The target is a putative restriction endonuclease domain-containing protein from Actinomycetes, or possibly one domain of it. The binding site was a largely hydrophobic patch of strands and loops, with some charged residues among them.

Target sequence: MSWEELEKLPEEIAAQIELWDRRVVWVRRGPGEHQLAMRRLTHEIEQGARADMASHSERCWRVNLETNVFFGHTGKSDFVTPDFLVHRCLPPGADVRAADTVLVGEVLSPSNTPGEVEAKKARYASAGIPSYWEVELKSDLTGIGAIRVYILEIGYAELPPGVRPLRSSNYLLAGEWSPDSALGVSFPYPFAIEIAWSALVF

The starting binder was a nanobody: EVQLVESGGGLVQTGDSLRLSCAASGSDAEPIIMAWFRQAPGKQRELVARVFLNGDKNYADFAKVRFTISRDTAKQTVYLQMSSLRPEDTAVYYCAVFAEGGYYWGQGTQVTVSS

Co-folded model of the target and the binder:
């Protein structure tokens, strides 16, 4: 299915679709706890983004929720819709592209299968997005149970022109936190991010 | 902006040891990953070893026995101790880091192992 064909669908149906290699991928709406986790996390990540921009006039960040990320270089194309993301500032009205995106995050629901999770993670890695956050809700939905932060493997992301990797792109686990972590989340990419667990409580 | 200064390369004989060093500067945050890659003439650049901020390490199969990666967090420096060097280890060795601002590469240091 092309983007043009997607635009012909009823709006309710189109809003539940991603395009992967011109194939329709259905996305389910999560419970209210899913939305709450996304809002808590993006609020804290945005504090880090604003502090970074206040200290570095050459840097410009946007922290967004549920924004289409297009994989093509121009026009509308295959896309995914991350739960949350950080991308470089863009001209007004410009589409967000994978090349502009430095962090994507997914809040996992109990209904997600491991296969679905790994497929989307691999899609982000193959798109060259430097960081992937995986947020796991507790099974009883009372809060966030774990946060895992992955970084794109260095050797595959920055090969010389005309050189193709022998292996597919891969994410490396670079940090993992749970409510038992004494100091909360601390991670220095794409900017300094410091999140107390108390800020993430439901 | 992160800057990488590599040192320790040179010409050695089969069986010798060398220690490569790479100092990272220009950022207040410690690099998340520090790594060594190598590129032999006519070959693709390949991972030798990497070390994460938490101290975890990964080695390429050819390096697991003979090479040791380590980092000094106080100096923001990564080391590669190479032992029992062989002619097939001849390559340009590159320091690489993932840090604030993304990926950074050193200019490389030549290691030549003679028969």
């Amino acid at each position: 299915m092309s983007w043009e064909e997607l635009e012909k669908l009823p709006e309710e149906i189109a809003a539940q679709i991603e395009l992967w290699d011109r194939r329709v991928v259905w996305v389910r709406r999560g419970p209210g706890e899913h939305q709450l986790a996304m809002r808590r996390l993006t609020h804290e990540i945005e504090q880090g983004a604003r502090a970074d921009m206040a200290s570095h006039s050459e840097r410009c960040w946007r922290v967004n929720l549920e924004t289409n990320v297009f994989f093509g270089h121009t026009g509308k194309s295959d896309f995914v819709t991350p739960d949350f993301l950080v991308h470089r500032c863009l001209p007004p009205g410009a589409d967000v592209r994978a090349a502009d995106t430095v962090l994507v995050g997914e809040v996992l629901s109990p209904s997600n299968t491991p296969g679905e999770v790994e497929a989307k993670k691999a899609r982000y890695a193959s798109a060259g997005i430097p960081s992937y956050w995986e947020v796991e809700l507790k099974s009883d939905l009372t809060g966030i149970g774990a946060i895992r932060v992955y970084i794109l493997e260095i050797g595959y992301a920055e090969l010389p022109p005309g050189v193709r990797p022998l292996r597919s792109s891969n994410y490396l686990l670079a940090g993992e936190w749970s409510p038992d972590s004494a100091l909360g989340v601390s991670f220095p990419y794409p900017f300094a991010i410091e999140i107390a667990w108390s800020a993430l409580v439901f | 902006e992160v800057q990488l200064v590599e040192s320790g390369g040179g010409l050695v004989q089969t069986g010798d040891s060398l220690r490569l060093s790479c100092a990272a500067s220009g950022s207040d945050a410690e690099p998340i990953i520090m790594a060594w890659f190598r590129q032999a003439p006519g070959k693709q650049r390949e991972l030798v070893a990497r070390v994460f901020l938490n101290g975890d390490k990964n080695y390429a199969d050819f390096a697991k026995v003979r090479f040791t990666i380590s980092r000094d967090t106080a100096k923001q420096t990564v080391y590669l101790q190479m032992s029992s060097l062989r002619p097939e280890d001849t390559a340009v060795y590159y320091c690489a880091v993932f840090a604030e601002g993304g990926y950074y590469w050193g200019q490389g240091t030549q290691v030549t192992v003679s028969s």

Residues are numbered sequentially along each chain, not by an antibody scheme, and all replacements were in the binder. Every structure and binding effect described here was computed, not measured.

## Mutant 1: F98L

Phe98, in CDR3, packed against the target's Pro130, Ile151, Ile154 and Tyr189. Replacing it with leucine was predicted to weaken binding sharply. No reliable pose emerged, perhaps because leucine could not span the hydrophobic surface that the ring covered.

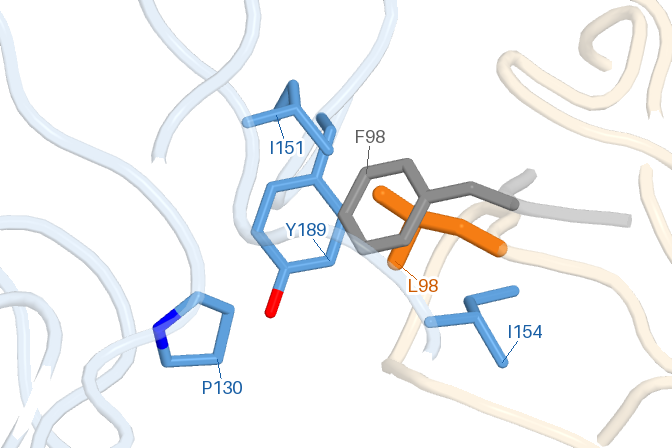
F98L beside target Pro130, Ile151, Ile154 and Tyr189, with the old side chain gray, the new one orange and the target's residues blue. In every panel, a dashed line is a polar contact in that particular model; the text goes by what most predictions agree on, which may be fewer bonds.

## Mutant 2: I32V and G102R

Ile32, in CDR1, rested on target Phe187 and Pro188, while Gly102, in CDR3, grazed target Tyr189. This mutant was expected to be a weaker binder, and its placement was uncertain. Valine may have lost packing or arginine may have crowded the loop; the effects could not be separated.

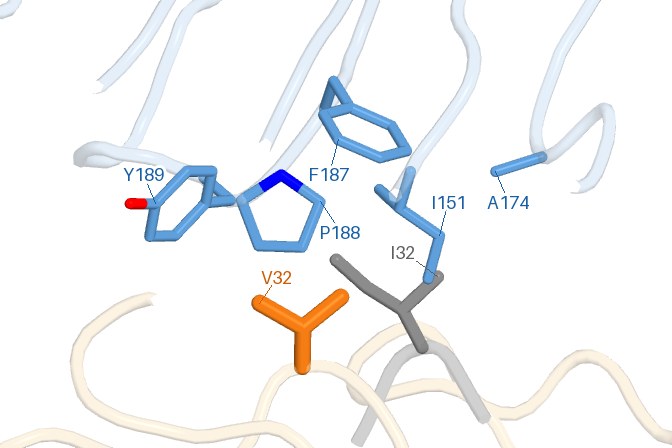
I32V near target Ile151, Phe187, Pro188 and Tyr189.

## Mutant 3: I33W

Tryptophan replaced CDR1's Ile33, which lay against target Ile151 and Ile154. The modelled interface deteriorated greatly, leaving no dependable pose. The indole was probably too bulky for this space.

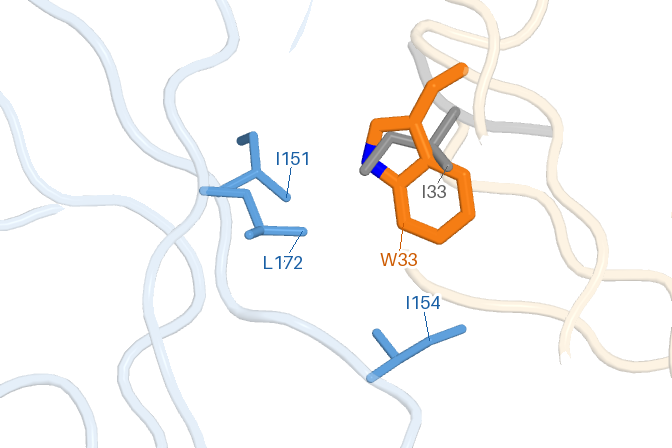
I33W with target Ile151, Ile154 and Leu172.

## Mutant 4: I32L and Y103R

Ile32 contacted target Phe187 and Pro188. Tyr103, in CDR3, hydrogen-bonded to the backbone of target Leu152 and packed on that residue, Ile154 and Ala157. Together the replacements were predicted to weaken binding severely, and the nanobody found no clear position. Losing the tyrosine's contacts was a plausible cause, though leucine may have contributed.

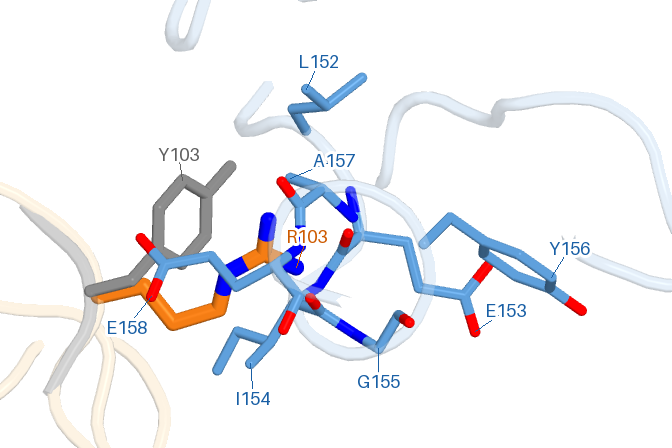
Y103R, laid onto the earlier design's pose, near target Leu152, Ile154 and Ala157.

## Mutant 5: I32Y

Here Ile32 alone changed, putting tyrosine at the contact with target Phe187 and Pro188. A much weaker binder was expected. No trustworthy pose remained, suggesting that a long ring with a polar tip fitted less well than compact isoleucine.

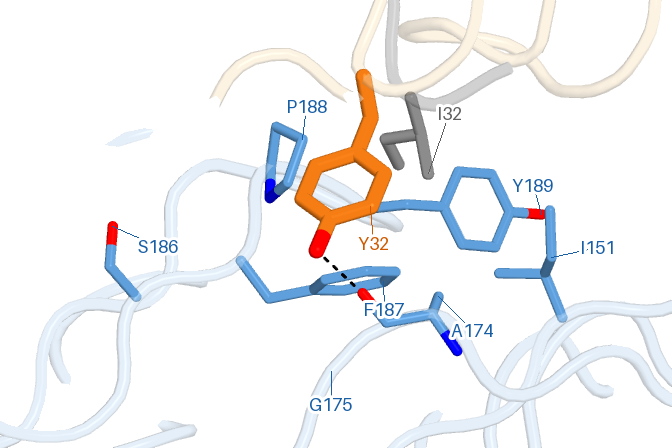
I32Y beside target Phe187, Pro188 and Tyr189.

## Mutant 6: A99L and Y103R

Ala99, in CDR3, only brushed target Tyr189, whereas Tyr103 held the target's Leu152 backbone and neighbouring side chains. The modelled interface deteriorated badly, with no settled pose. Both mutants carrying Y103R had fared poorly, which cast suspicion on arginine without isolating it.

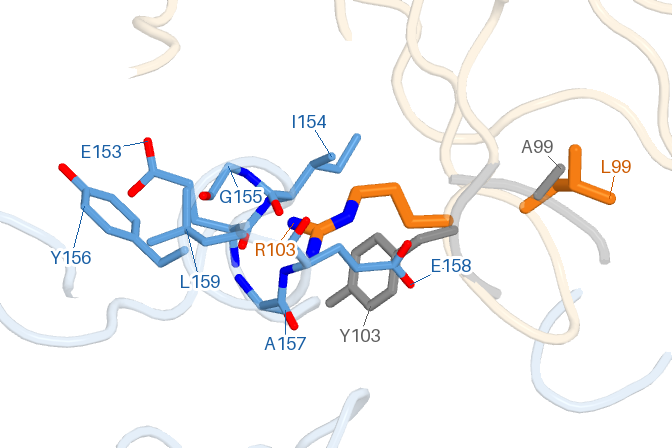
Y103R and A99L, laid onto the earlier design's pose, near target Glu153, Ile154 and Glu158.

## Mutant 7: G101I

Gly101, in CDR3, made marginal contact with target Tyr189. Isoleucine there was predicted to weaken binding. The pose became uncertain, possibly because a branched residue restricts the backbone angles open to glycine.

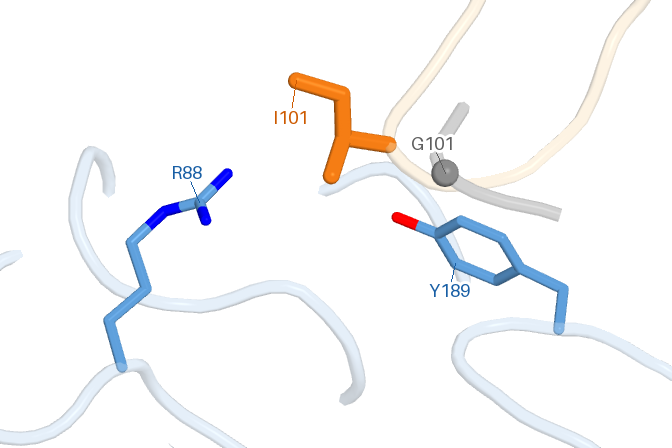
G101I near target Arg88 and Tyr189.

## Mutant 8: I33L

Leucine replaced Ile33 at its contact with target Ile151 and Ile154. The modelled interface improved, and this mutant became the current lead. Leu33 kept only the Ile151 contact, so extra packing did not explain the gain. Leucine has the same size but branches farther from the backbone, which may have eased the fit.

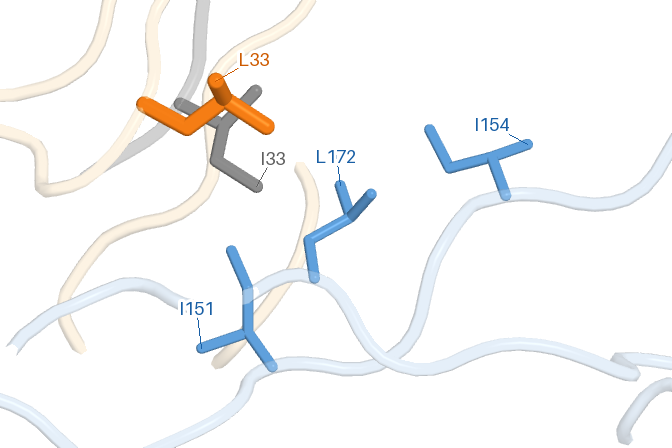
I33L with target Ile151, Ile154 and Leu172.

## Mutant 9: R50W

Arg50, in CDR2, formed a salt bridge with target Glu153 and packed on target Leu172. With tryptophan, the nanobody was expected to be a far weaker binder than the current lead. It had no convincing pose, probably because the rigid, neutral ring could not replace the charge pair.

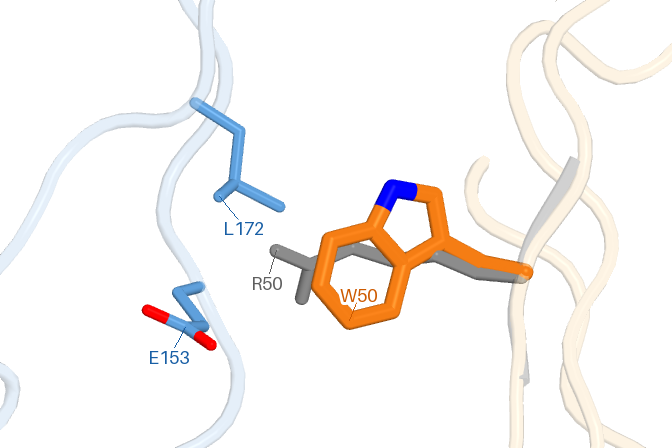
R50W, laid onto the earlier design's pose, beside target Glu153 and Leu172.

## Mutant 10: Y103W

In the current lead, Tyr103 hydrogen-bonded to the target's Leu152 backbone and leaned on its Ile154. Tryptophan was predicted to weaken binding markedly, and no firm pose was found. Being aromatic was apparently insufficient: the indole is wider and places its hydrogen-bond donor differently.

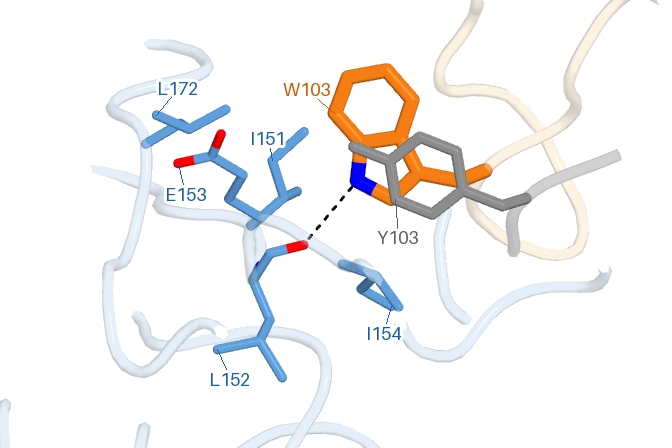
Y103W near target Leu152, Glu153 and Ile154.

## Mutant 11: Y103I

Isoleucine next took over from Tyr103 beside target Leu152 and Ile154. The modelled interface deteriorated steeply, again without a reliable pose. Isoleucine's side chain cannot hydrogen-bond, so this result and the previous one suggested a need for tyrosine's particular reach and hydroxyl.

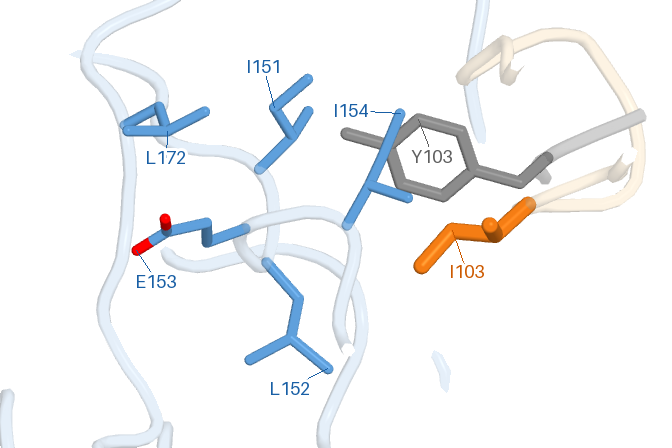
Y103I near target Leu152, Glu153 and Ile154.

## Mutant 12: D56K

Asp56, in CDR2, had no consistent contact with the target. Reversing its charge was predicted to strengthen binding, so D56K joined I33L in the current lead. Lys56 just reached target Leu173, and binder Ile32 gained packing on target Tyr189. Positive charge may have suited this acidic target, although no new salt bridge appeared.

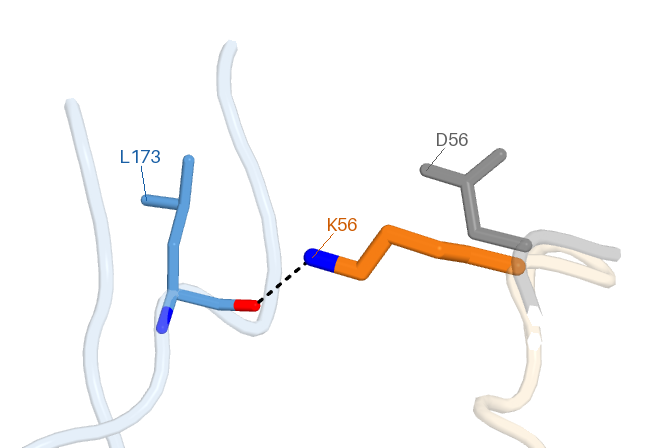
D56K with target Leu173.

## Mutant 13: F98L

This replacement was repeated on the current lead, where Phe98 touched target Pro130, Ile151 and Tyr189. Once more a much weaker binder was expected, with no clear placement. The earlier gains evidently could not make up for the missing ring.

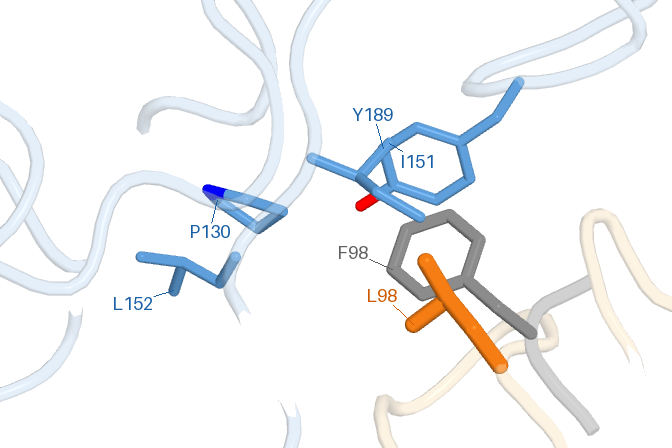
F98L among target Pro130, Ile151, Leu152 and Tyr189.

## Mutant 14: E30D and K56L

Glu30, in CDR1, skimmed target Pro188, and Lys56 lightly touched target Leu173. The pair of replacements was predicted to weaken binding greatly. Asp30 kept its faint contact, while Leu56 made no steady one. These small changes did not explain so large a loss; removing the positive charge may have mattered, but was not tested alone.

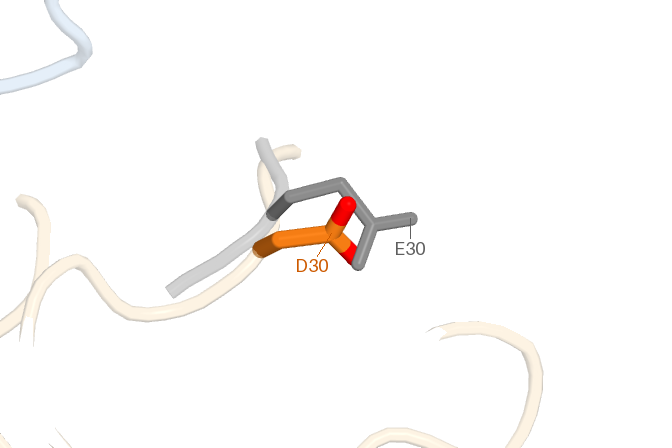
E30D, with no target residue close enough to be drawn.

## Mutant 15: F52Y and Y103M

Phe52, in CDR2, covered target Leu172 and Ala174. Tyr103 bonded to the target's Leu152 backbone and packed on its Glu153 and Ile154. The modelled interface deteriorated heavily, and the pose was uncertain. Methionine lacks the hydroxyl that probably anchored position 103, though adding one at the hydrophobic contact of position 52 could also have hurt.

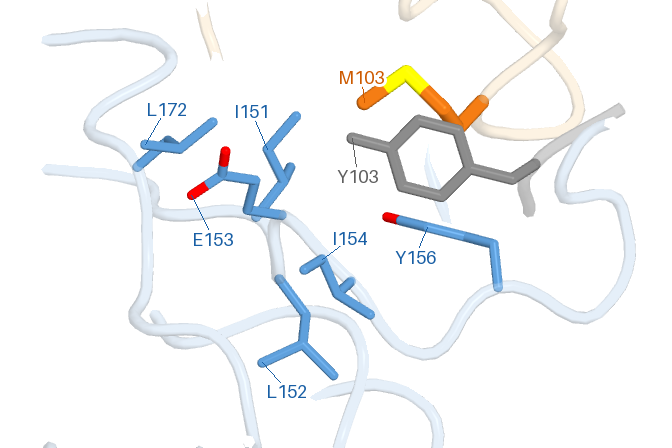
Y103M near target Leu152, Glu153 and Ile154.

## Mutant 16: E100G and G102K

In CDR3, Glu100 made a salt bridge with target Arg59, and Gly102 grazed target Tyr189. This mutant was expected to be a stronger binder and became the current lead.

The salt bridge was gone, with Gly100 just touching target Tyr189 and Lys102 just touching target Glu158. Binder Trp105 gained packing on target Leu159, while binder Phe98 lost its contact with Tyr189. A more positive loop may have suited the nearby acidic residues, or glycine may have let it settle differently. Neither replacement could be credited alone.

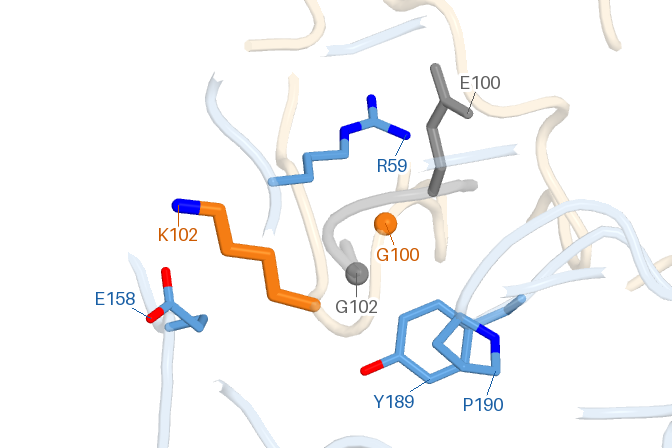
E100G and G102K with target Arg59, Glu158, Tyr189 and Pro190.

## Mutant 17: I32Y and F98V

Ile32 now packed on target Ile151, Phe187 and Pro188, and Phe98 on target Ile151. Changing both was predicted to weaken binding drastically, leaving no credible pose. This agreed with the earlier losses from enlarging position 32 or shrinking position 98, though either could have dominated.

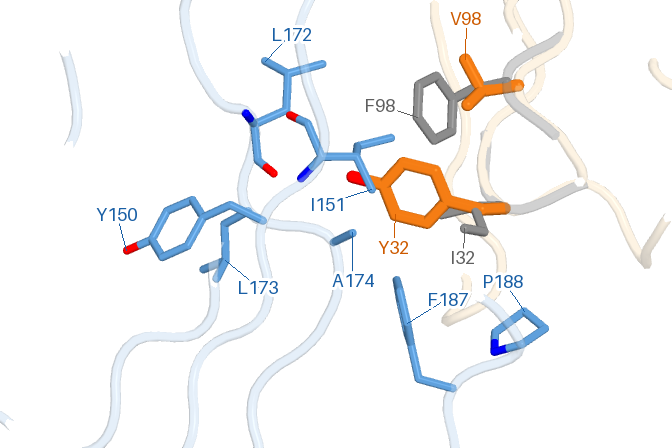
I32Y and F98V, laid onto the earlier design's pose, near target Ile151, Phe187 and Pro188.

## The final design

The best design overall was mutant 16, carrying I33L, D56K, E100G and G102K. It had a confidently modelled interface and was expected to be a far stronger binder than the starting nanobody.

Final sequence: EVQLVESGGGLVQTGDSLRLSCAASGSDAEPILMAWFRQAPGKQRELVARVFLNGKKNYADFAKVRFTISRDTAKQTVYLQMSSLRPEDTAVYYCAVFAGGKYYWGQGTQVTVSS

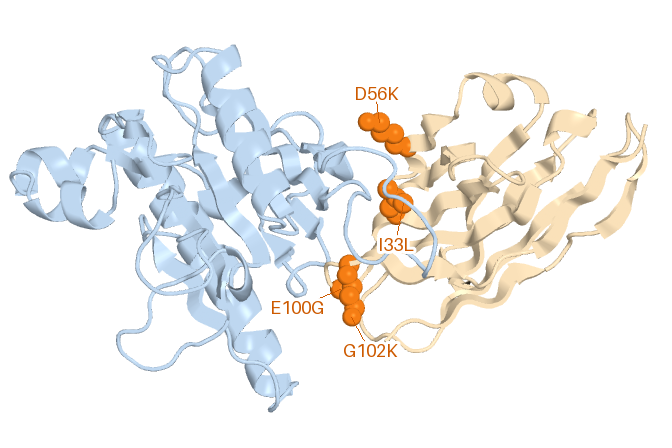
The final complex, with the target pale blue, the binder pale orange and side chains that differ from the start as orange spheres.

## What this target wants from a binder

The predictions favored closely fitted hydrophobic side chains around target Ile151: leucine at binder position 33, phenylalanine at 98, and isoleucine at 32, which also met target Phe187 and Pro188. They favored two polar anchors as well, binder Arg50 paired with target Glu153 and binder Tyr103 bonded to the target's Leu152 backbone.

Binder Phe52 covered target Leu172 and Ala174, and framework Trp105 packed on target Ile154, Leu159 and Pro160 while hydrogen-bonding to the Glu158 backbone. Neither was varied alone, so their importance was inferred from contacts.

At the rim, the predictions favored lysine at binder position 56 and the combination of Gly100 with Lys102, even at the cost of a salt bridge. They argued against large aromatics at 32, 33 or 50, smaller side chains at 98, isoleucine in place of Gly101, and every tested substitute for Tyr103.